Editing a minibinder against a bacterial NFACT RNA binding domain

How can a small helical protein fit a surface that mixes oily side chains, charges and exposed backbone? That is the problem posed by this site on the target, a bacterial NFACT RNA binding domain-containing protein. Strands, loops and a helix bring phenylalanines and valines close to arginines and aspartates, and any polar group that a binder shields from water needs a new partner. All structures and binding effects described here are predicted by computation, and none is measured.

Target sequence: MARRFVSPDGFTVLVGRSAADNDLLTLKLGEPRDAWLHVAAGSGSHVVVRNPEGLERLPRDTLRFAAALAVSYSKARRGGSVTVHVATCADVSKPRGLPPGKVQLRRFSSVQVSPSRED

Starting binder, 69 residues: FLDLAEIYARNGIEALREEVRENFRHIEAARRSGFMSDRSARRGKRQIRRILEEAGVPDPDALIAAVER

Each round edits the parent sequence, meaning the best design so far, and is judged against it.

Round 1. Binder L2, in the opening loop, hydrogen bonds through its backbone to target R4. Does the L2P variant gain or lose affinity?

Result: Neither; predicted affinity is about the same, and the parent sequence stays. P2 keeps the backbone bond, which suggests that this contact does not need the leucine side chain.

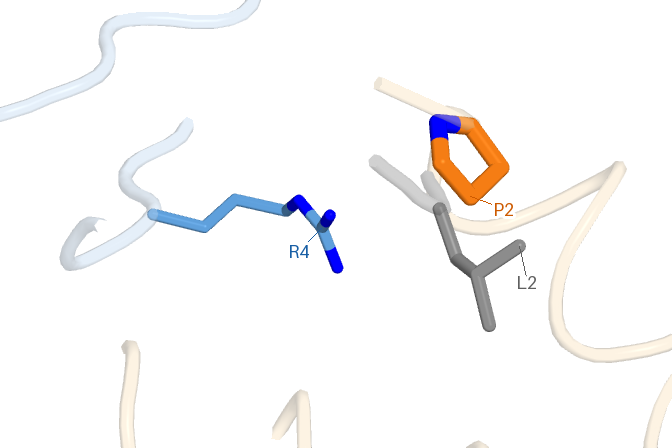
The binder edit L2P beside target R4, with the old side chain in gray, the new one in orange and the target in blue. The close-ups each come from a single predicted structure, whose polar contacts are dashed; the text follows the consensus of the predictions, so the two can differ.

Round 2. Binder loop residue F35 rests against target A68, V113, S114 and P115, and its backbone bonds to R64. Binder G44, in helix 3, grazes target P8. Is F35H with G44D a downgrade?

Result: Yes, a large predicted downgrade, and both edits are dropped. No reliable bound arrangement emerges. A more polar ring or a new charge in a tight space could be responsible, but the pair does not separate them.

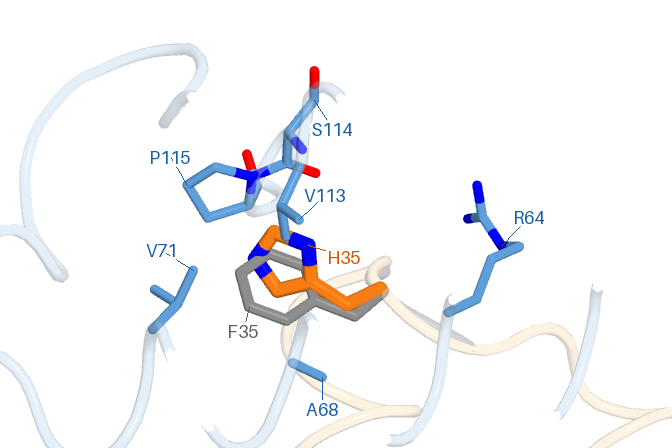
F35H, with the variant laid onto the earlier design's pose, near target R64, A68, V113 and P115.

Round 3. Binder R32, in helix 2, has no consistent contact with the target. Would the binder bind better or worse after R32K?

Result: Neither; binding is expected to be similar, and R32 stays. Lysine also makes no lasting contact and preserves the positive charge, which probably explains the tolerance.

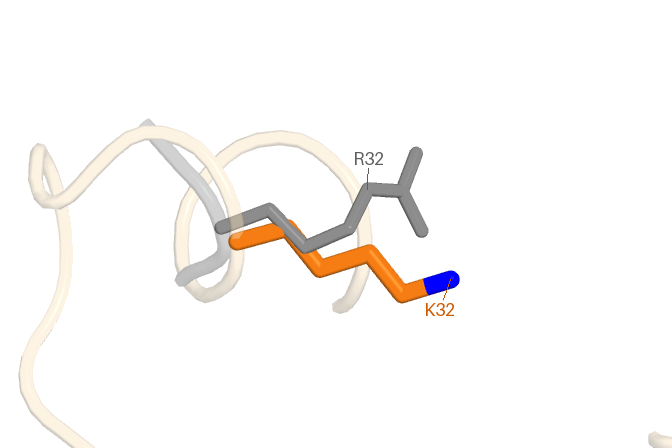
R32K, with no target residue close enough to be drawn.

Round 4. Binder G44 lies just within reach of target P8. Does the G44N variant gain or lose affinity?

Result: It loses a great deal of predicted affinity and is discarded. The binder cannot be placed with confidence. Both variants that give this position a side chain fare badly, so helix 3 may need glycine's small size to approach the target.

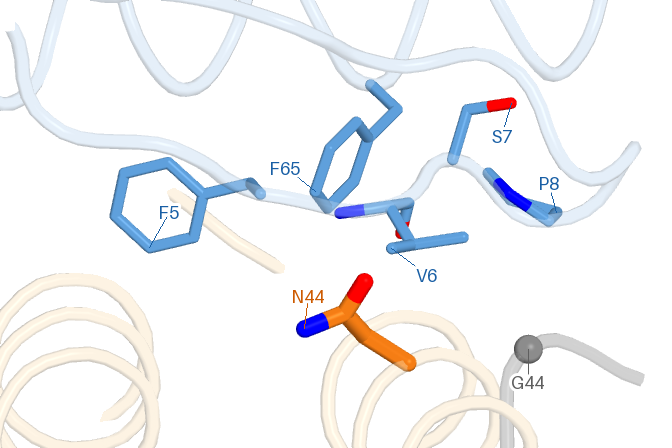
G44N near target F5, V6, S7, P8 and F65.

Round 5. Binder N23, in helix 2, touches target F5 and hydrogen bonds to the backbone of V6, while binder L2 has its backbone bond to target R4. Should L2W with N23L count as a downgrade?

Result: Yes, a severe one in the prediction, and neither edit is kept. The modelled complex is too uncertain to read. Leucine cannot replace asparagine's side-chain hydrogen bond, a plausible cause, though the bulky tryptophan may contribute.

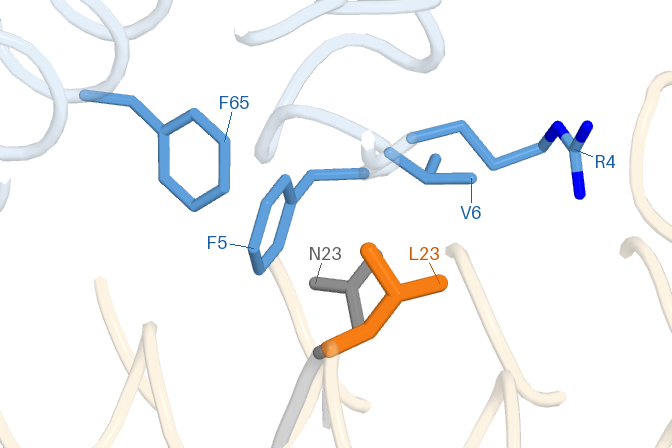
N23L, with the variant superimposed on the earlier design's pose, near target R4, F5, V6 and F65.

Round 6. The ring of binder F35 lies against target A68, V113, S114 and P115. Would binding be better or worse after F35L?

Result: Better, as modelled, and F35L enters the parent sequence. Leucine keeps the backbone bond to target R64 and nestles against R64, A68 and V113. Binder H26 also gains a hydrogen bond to target Y73. A smaller side chain that is still nonpolar may fit this patch more comfortably.

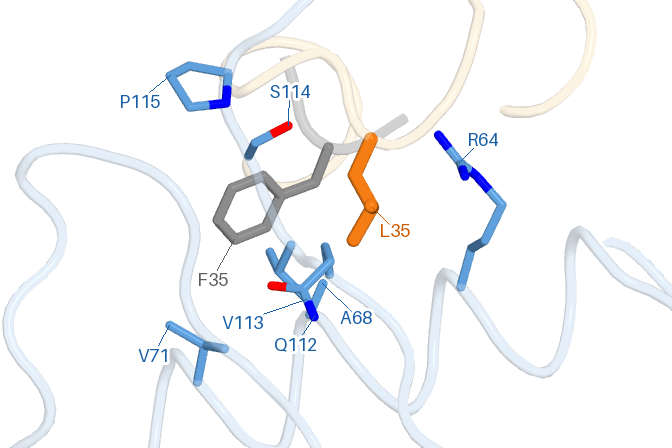
F35L among target R64, A68, V71, V113 and P115.

Round 7. Binder Q47, in helix 3, contacts target G10. Does Q47L gain or lose affinity?

Result: It gains predicted affinity and is carried forward. Leucine only brushes the target stretch from V6 to G10, and binder I48 loses contact with target V6. These contacts do not explain the gain.

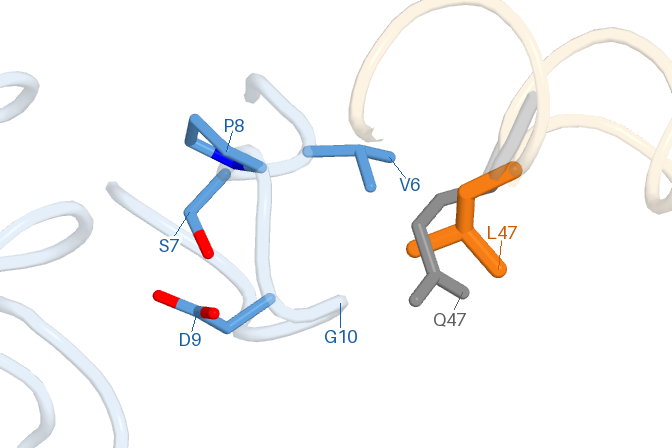
Q47L beside target V6, S7, P8, D9 and G10.

Round 8. Binder A66, in helix 4, makes no regular contact with the target. Is A66D a step down from the parent sequence?

Result: No, essentially a lateral move in predicted binding, and A66 stays. Aspartate does not engage the target either, so its charge probably sits in water. Binder F1 loses some contacts at no evident cost.

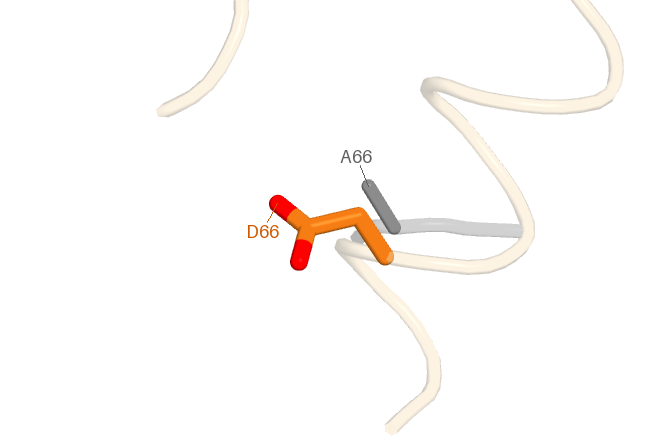
A66D, with no target residue near enough to show.

Round 9. Binder L35 sits against target R64, A68 and V113. Would the binder bind better or worse after L35R?

Result: Far worse, by prediction, so leucine stays. Arginine still reaches target A68 and V113 and makes a backbone bond to R64, but binder H26 loses its bond to target Y73. The likely cost is a positive charge on a nonpolar patch beside the target's own arginine.

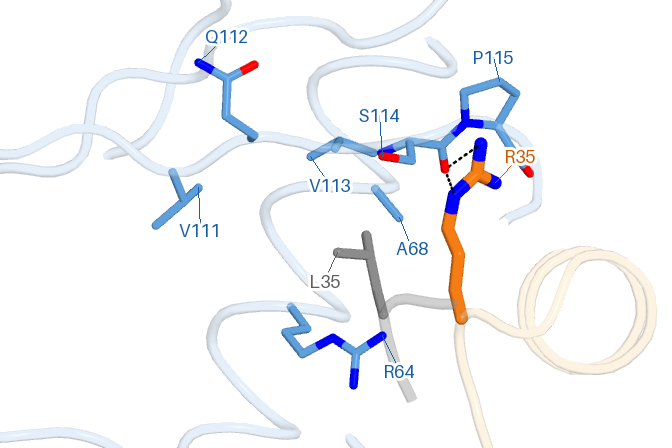
L35R near target R64, A68, V111 and V113.

Round 10. Binder S40, in helix 3, hydrogen bonds to target D61. Does S40D raise or lower affinity?

Result: It lowers computed affinity sharply and is rejected. No dependable binding geometry is found. Serine's hydroxyl can donate a hydrogen bond to a carboxylate, whereas aspartate would presumably set two negative charges face to face.

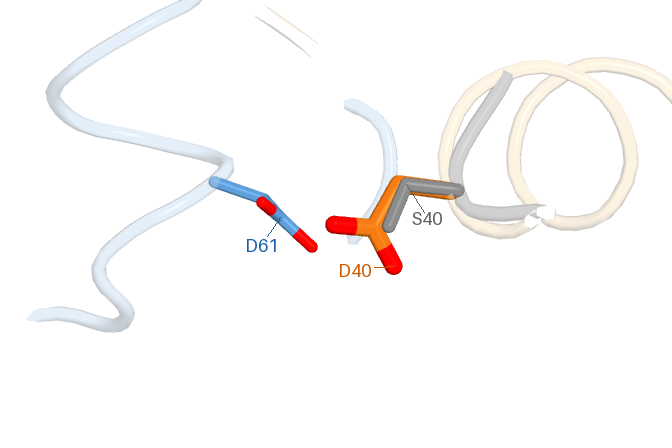
S40D, with the variant laid onto the earlier design's pose, beside target D61.

Round 11. Binder N23 touches target F5 and V6 and bonds to the V6 backbone, and the backbone of binder L2 bonds to target R4. Is L2W with N23I a downgrade?

Result: Yes, a large predicted downgrade, with no trustworthy pose, and both edits are dropped. Isoleucine, like leucine, lacks an amide to pair with the target strand. Both variants also carry L2W, however, so the loss cannot be pinned on position 23.

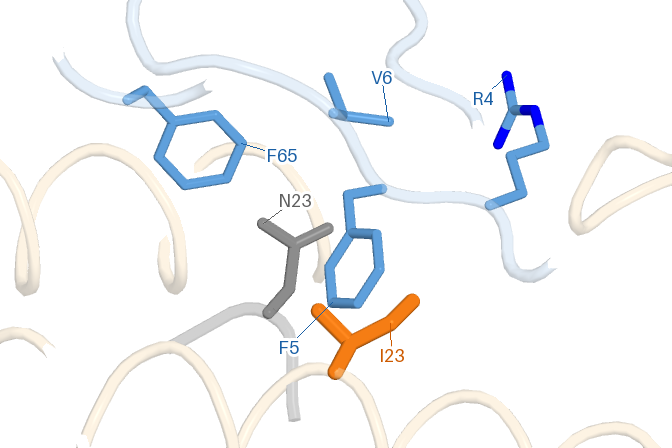
N23I near target R4, F5, V6 and F65.

Round 12. In the binder's loops, D3 skims target R4, and M36 lies against target P8 and F65. Would binding be better or worse after D3A with M36H?

Result: Worse, according to the prediction, and the parent sequence stands. Alanine contacts target R4, while histidine keeps methionine's partners and adds a hydrogen bond to the backbone of target D61. Binder H26 loses its bond to target Y73. Flexible, nonpolar methionine may suit this spot better, but neither edit is tested alone.

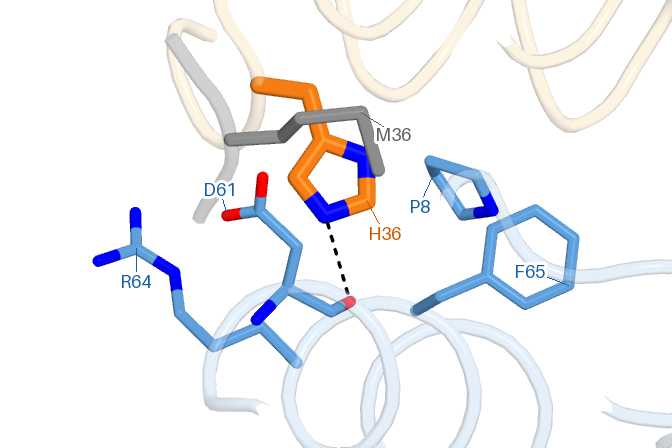
M36H among target P8, D61, R64 and F65.

Round 13. Binder H26, in helix 2, touches target F5, F65, L69 and Y73 and hydrogen bonds to Y73. Does H26F gain or lose affinity?

Result: It gains modelled affinity and joins the parent sequence. Phenylalanine gives up the hydrogen bond and settles against target F5, F65, A68 and L69, while binder E19 regains a salt bridge with target R4. The ring's partners are all nonpolar, so covering them with a hydrocarbon probably outweighs the lost bond.

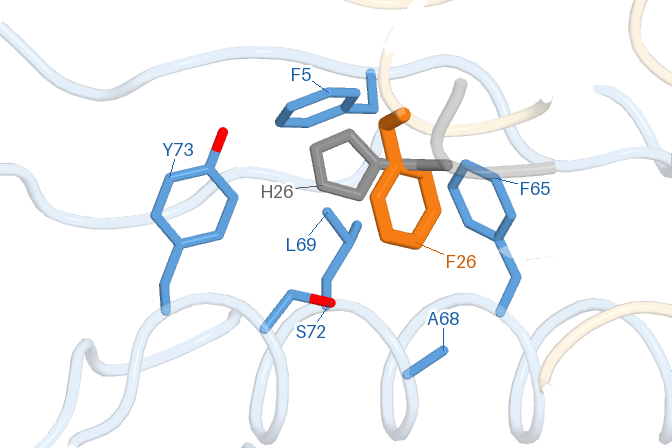
H26F among target F5, F65, A68, L69 and Y73.

Round 14. Binder F1, at the start of the chain, leans on target L14. Should F1Y be considered a downgrade?

Result: No, the prediction is essentially level, and F1 stays. Tyrosine contacts target T12, L14 and R50 and hydrogen bonds to R50. At a chain end, that bond may merely replace one with water.

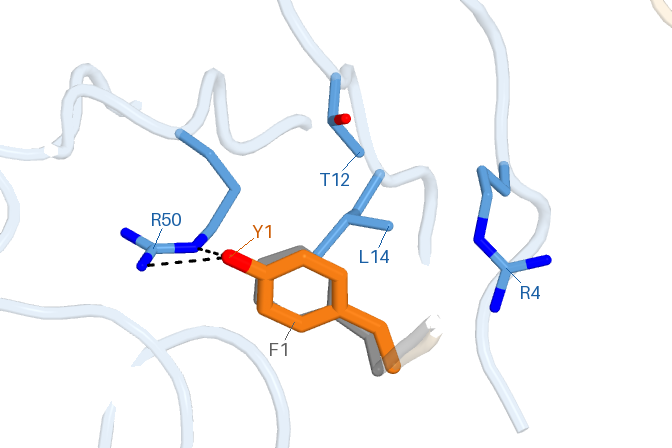
F1Y near target R4, T12, L14 and R50.

Round 15. Binder F26 covers target F5, F65, A68 and L69, and binder L47 now touches target D9. Would the binder bind better or worse after F26Y with L47F?

Result: Worse, as computed, and neither edit is kept. Tyrosine retains the ring contacts and bonds to the backbone of target L69, while the new phenylalanine meets target D9 and G10. Burying a hydroxyl or crowding the target loop could be costly, but the contacts alone do not account for the loss.

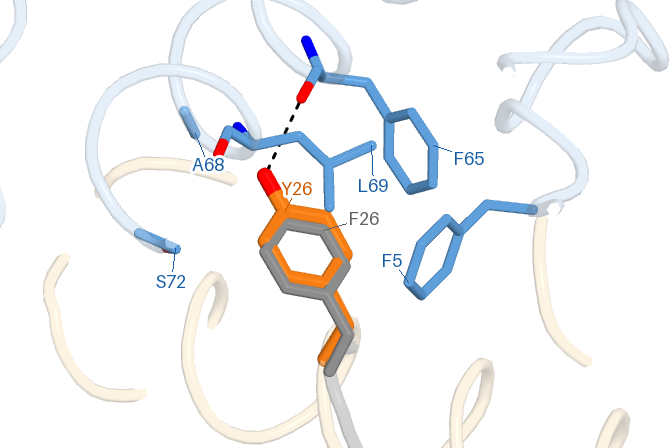
F26Y among target F5, F65, A68, L69 and S72.

Round 16. Binder R25, in helix 2, has no persistent target contact, and binder L47 touches target D9. Does R25A with L47Q gain or lose affinity?

Result: It gains predicted affinity, and both edits are carried forward. Alanine stays off the interface. The restored glutamine hydrogen bonds to the backbone of target P8, a bond that binder R43 loses, and touches target D9 and G10. Binder E22 gains a salt bridge with target R3 and contact with F5, perhaps because removing R25 frees it. Leucine is favored over glutamine in round 7, so this gain may reflect R25A or the changed surroundings, and neither edit earns the credit alone.

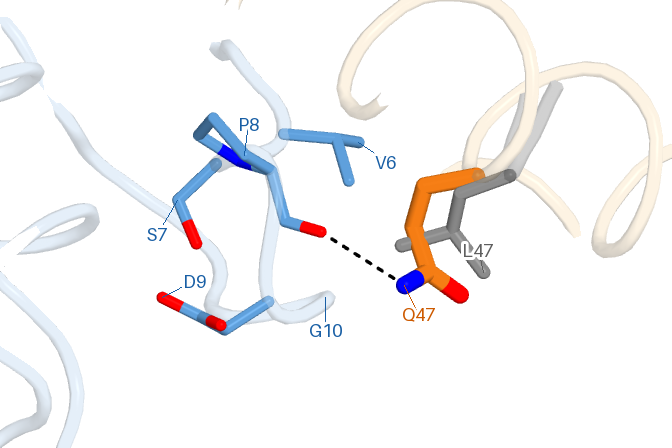
L47Q beside target V6, S7, P8, D9 and G10.

Round 17. Binder loop residue G34 lightly meets target S114, P115 and S116. Is G34M a downgrade?

Result: No, a lateral move in predicted binding, and glycine stays. Methionine lies along target P115, S116 and R117, with a hydrogen bond between its backbone and that of S116. The added contact may be offset by losing glycine's freedom in the loop.

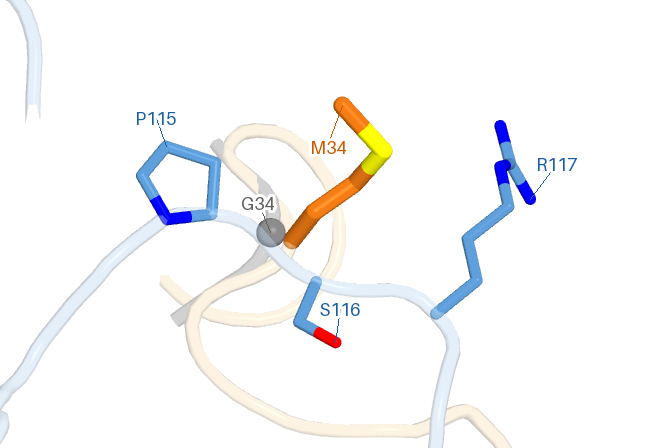
G34M beside target P115, S116 and R117.

The best design overall comes from round 16 and is predicted to bind far better than the start, with a confidently modelled interface. It carries R25A, H26F and F35L, and position 47 is back to glutamine.

Final binder: FLDLAEIYARNGIEALREEVRENFAFIEAARRSGLMSDRSARRGKRQIRRILEEAGVPDPDALIAAVER

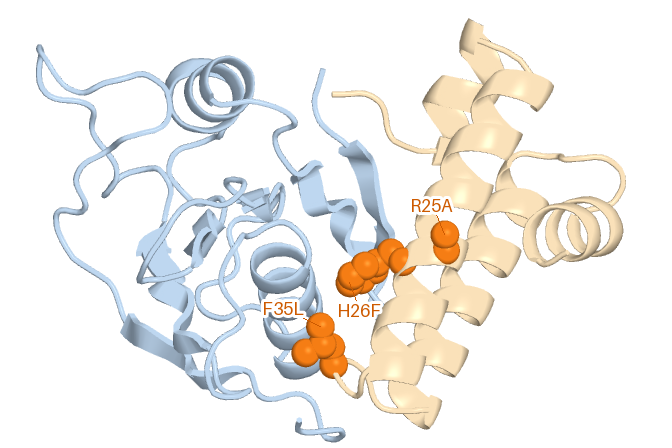
The whole final complex, with the target in pale blue, the binder in pale orange and the side chains that differ from the start as orange spheres.

Against this target, the predictions favor a nonpolar center. Binder F26 covers target F5, F65, A68 and L69, supported by binder M36 on target F65, while binder L4 and I51 meet target V6. At binder position 35, leucine is preferred to phenylalanine and strongly to arginine, although it is not among the final model's steady contacts.

Around that center, they favor matched polar partners. Binder N23 bonds to the backbone of target R4 and V6, and binder S40 to target D61. Binder E19 and E22 pair with target R4 and R3 respectively, and binder R43 with target D9 and D61. Binder position 47 accepts leucine or glutamine, with the preference unsettled.

The predictions argue for keeping glycine at binder position 44 and for avoiding a negative charge at 40 or a positive one at 35. They also disfavor an aliphatic residue at 23, at least alongside tryptophan at 2. Extra contacts at positions 1 and 34 bring no clear predicted benefit, so matching the chemistry of each patch appears to matter more than touching more of the target.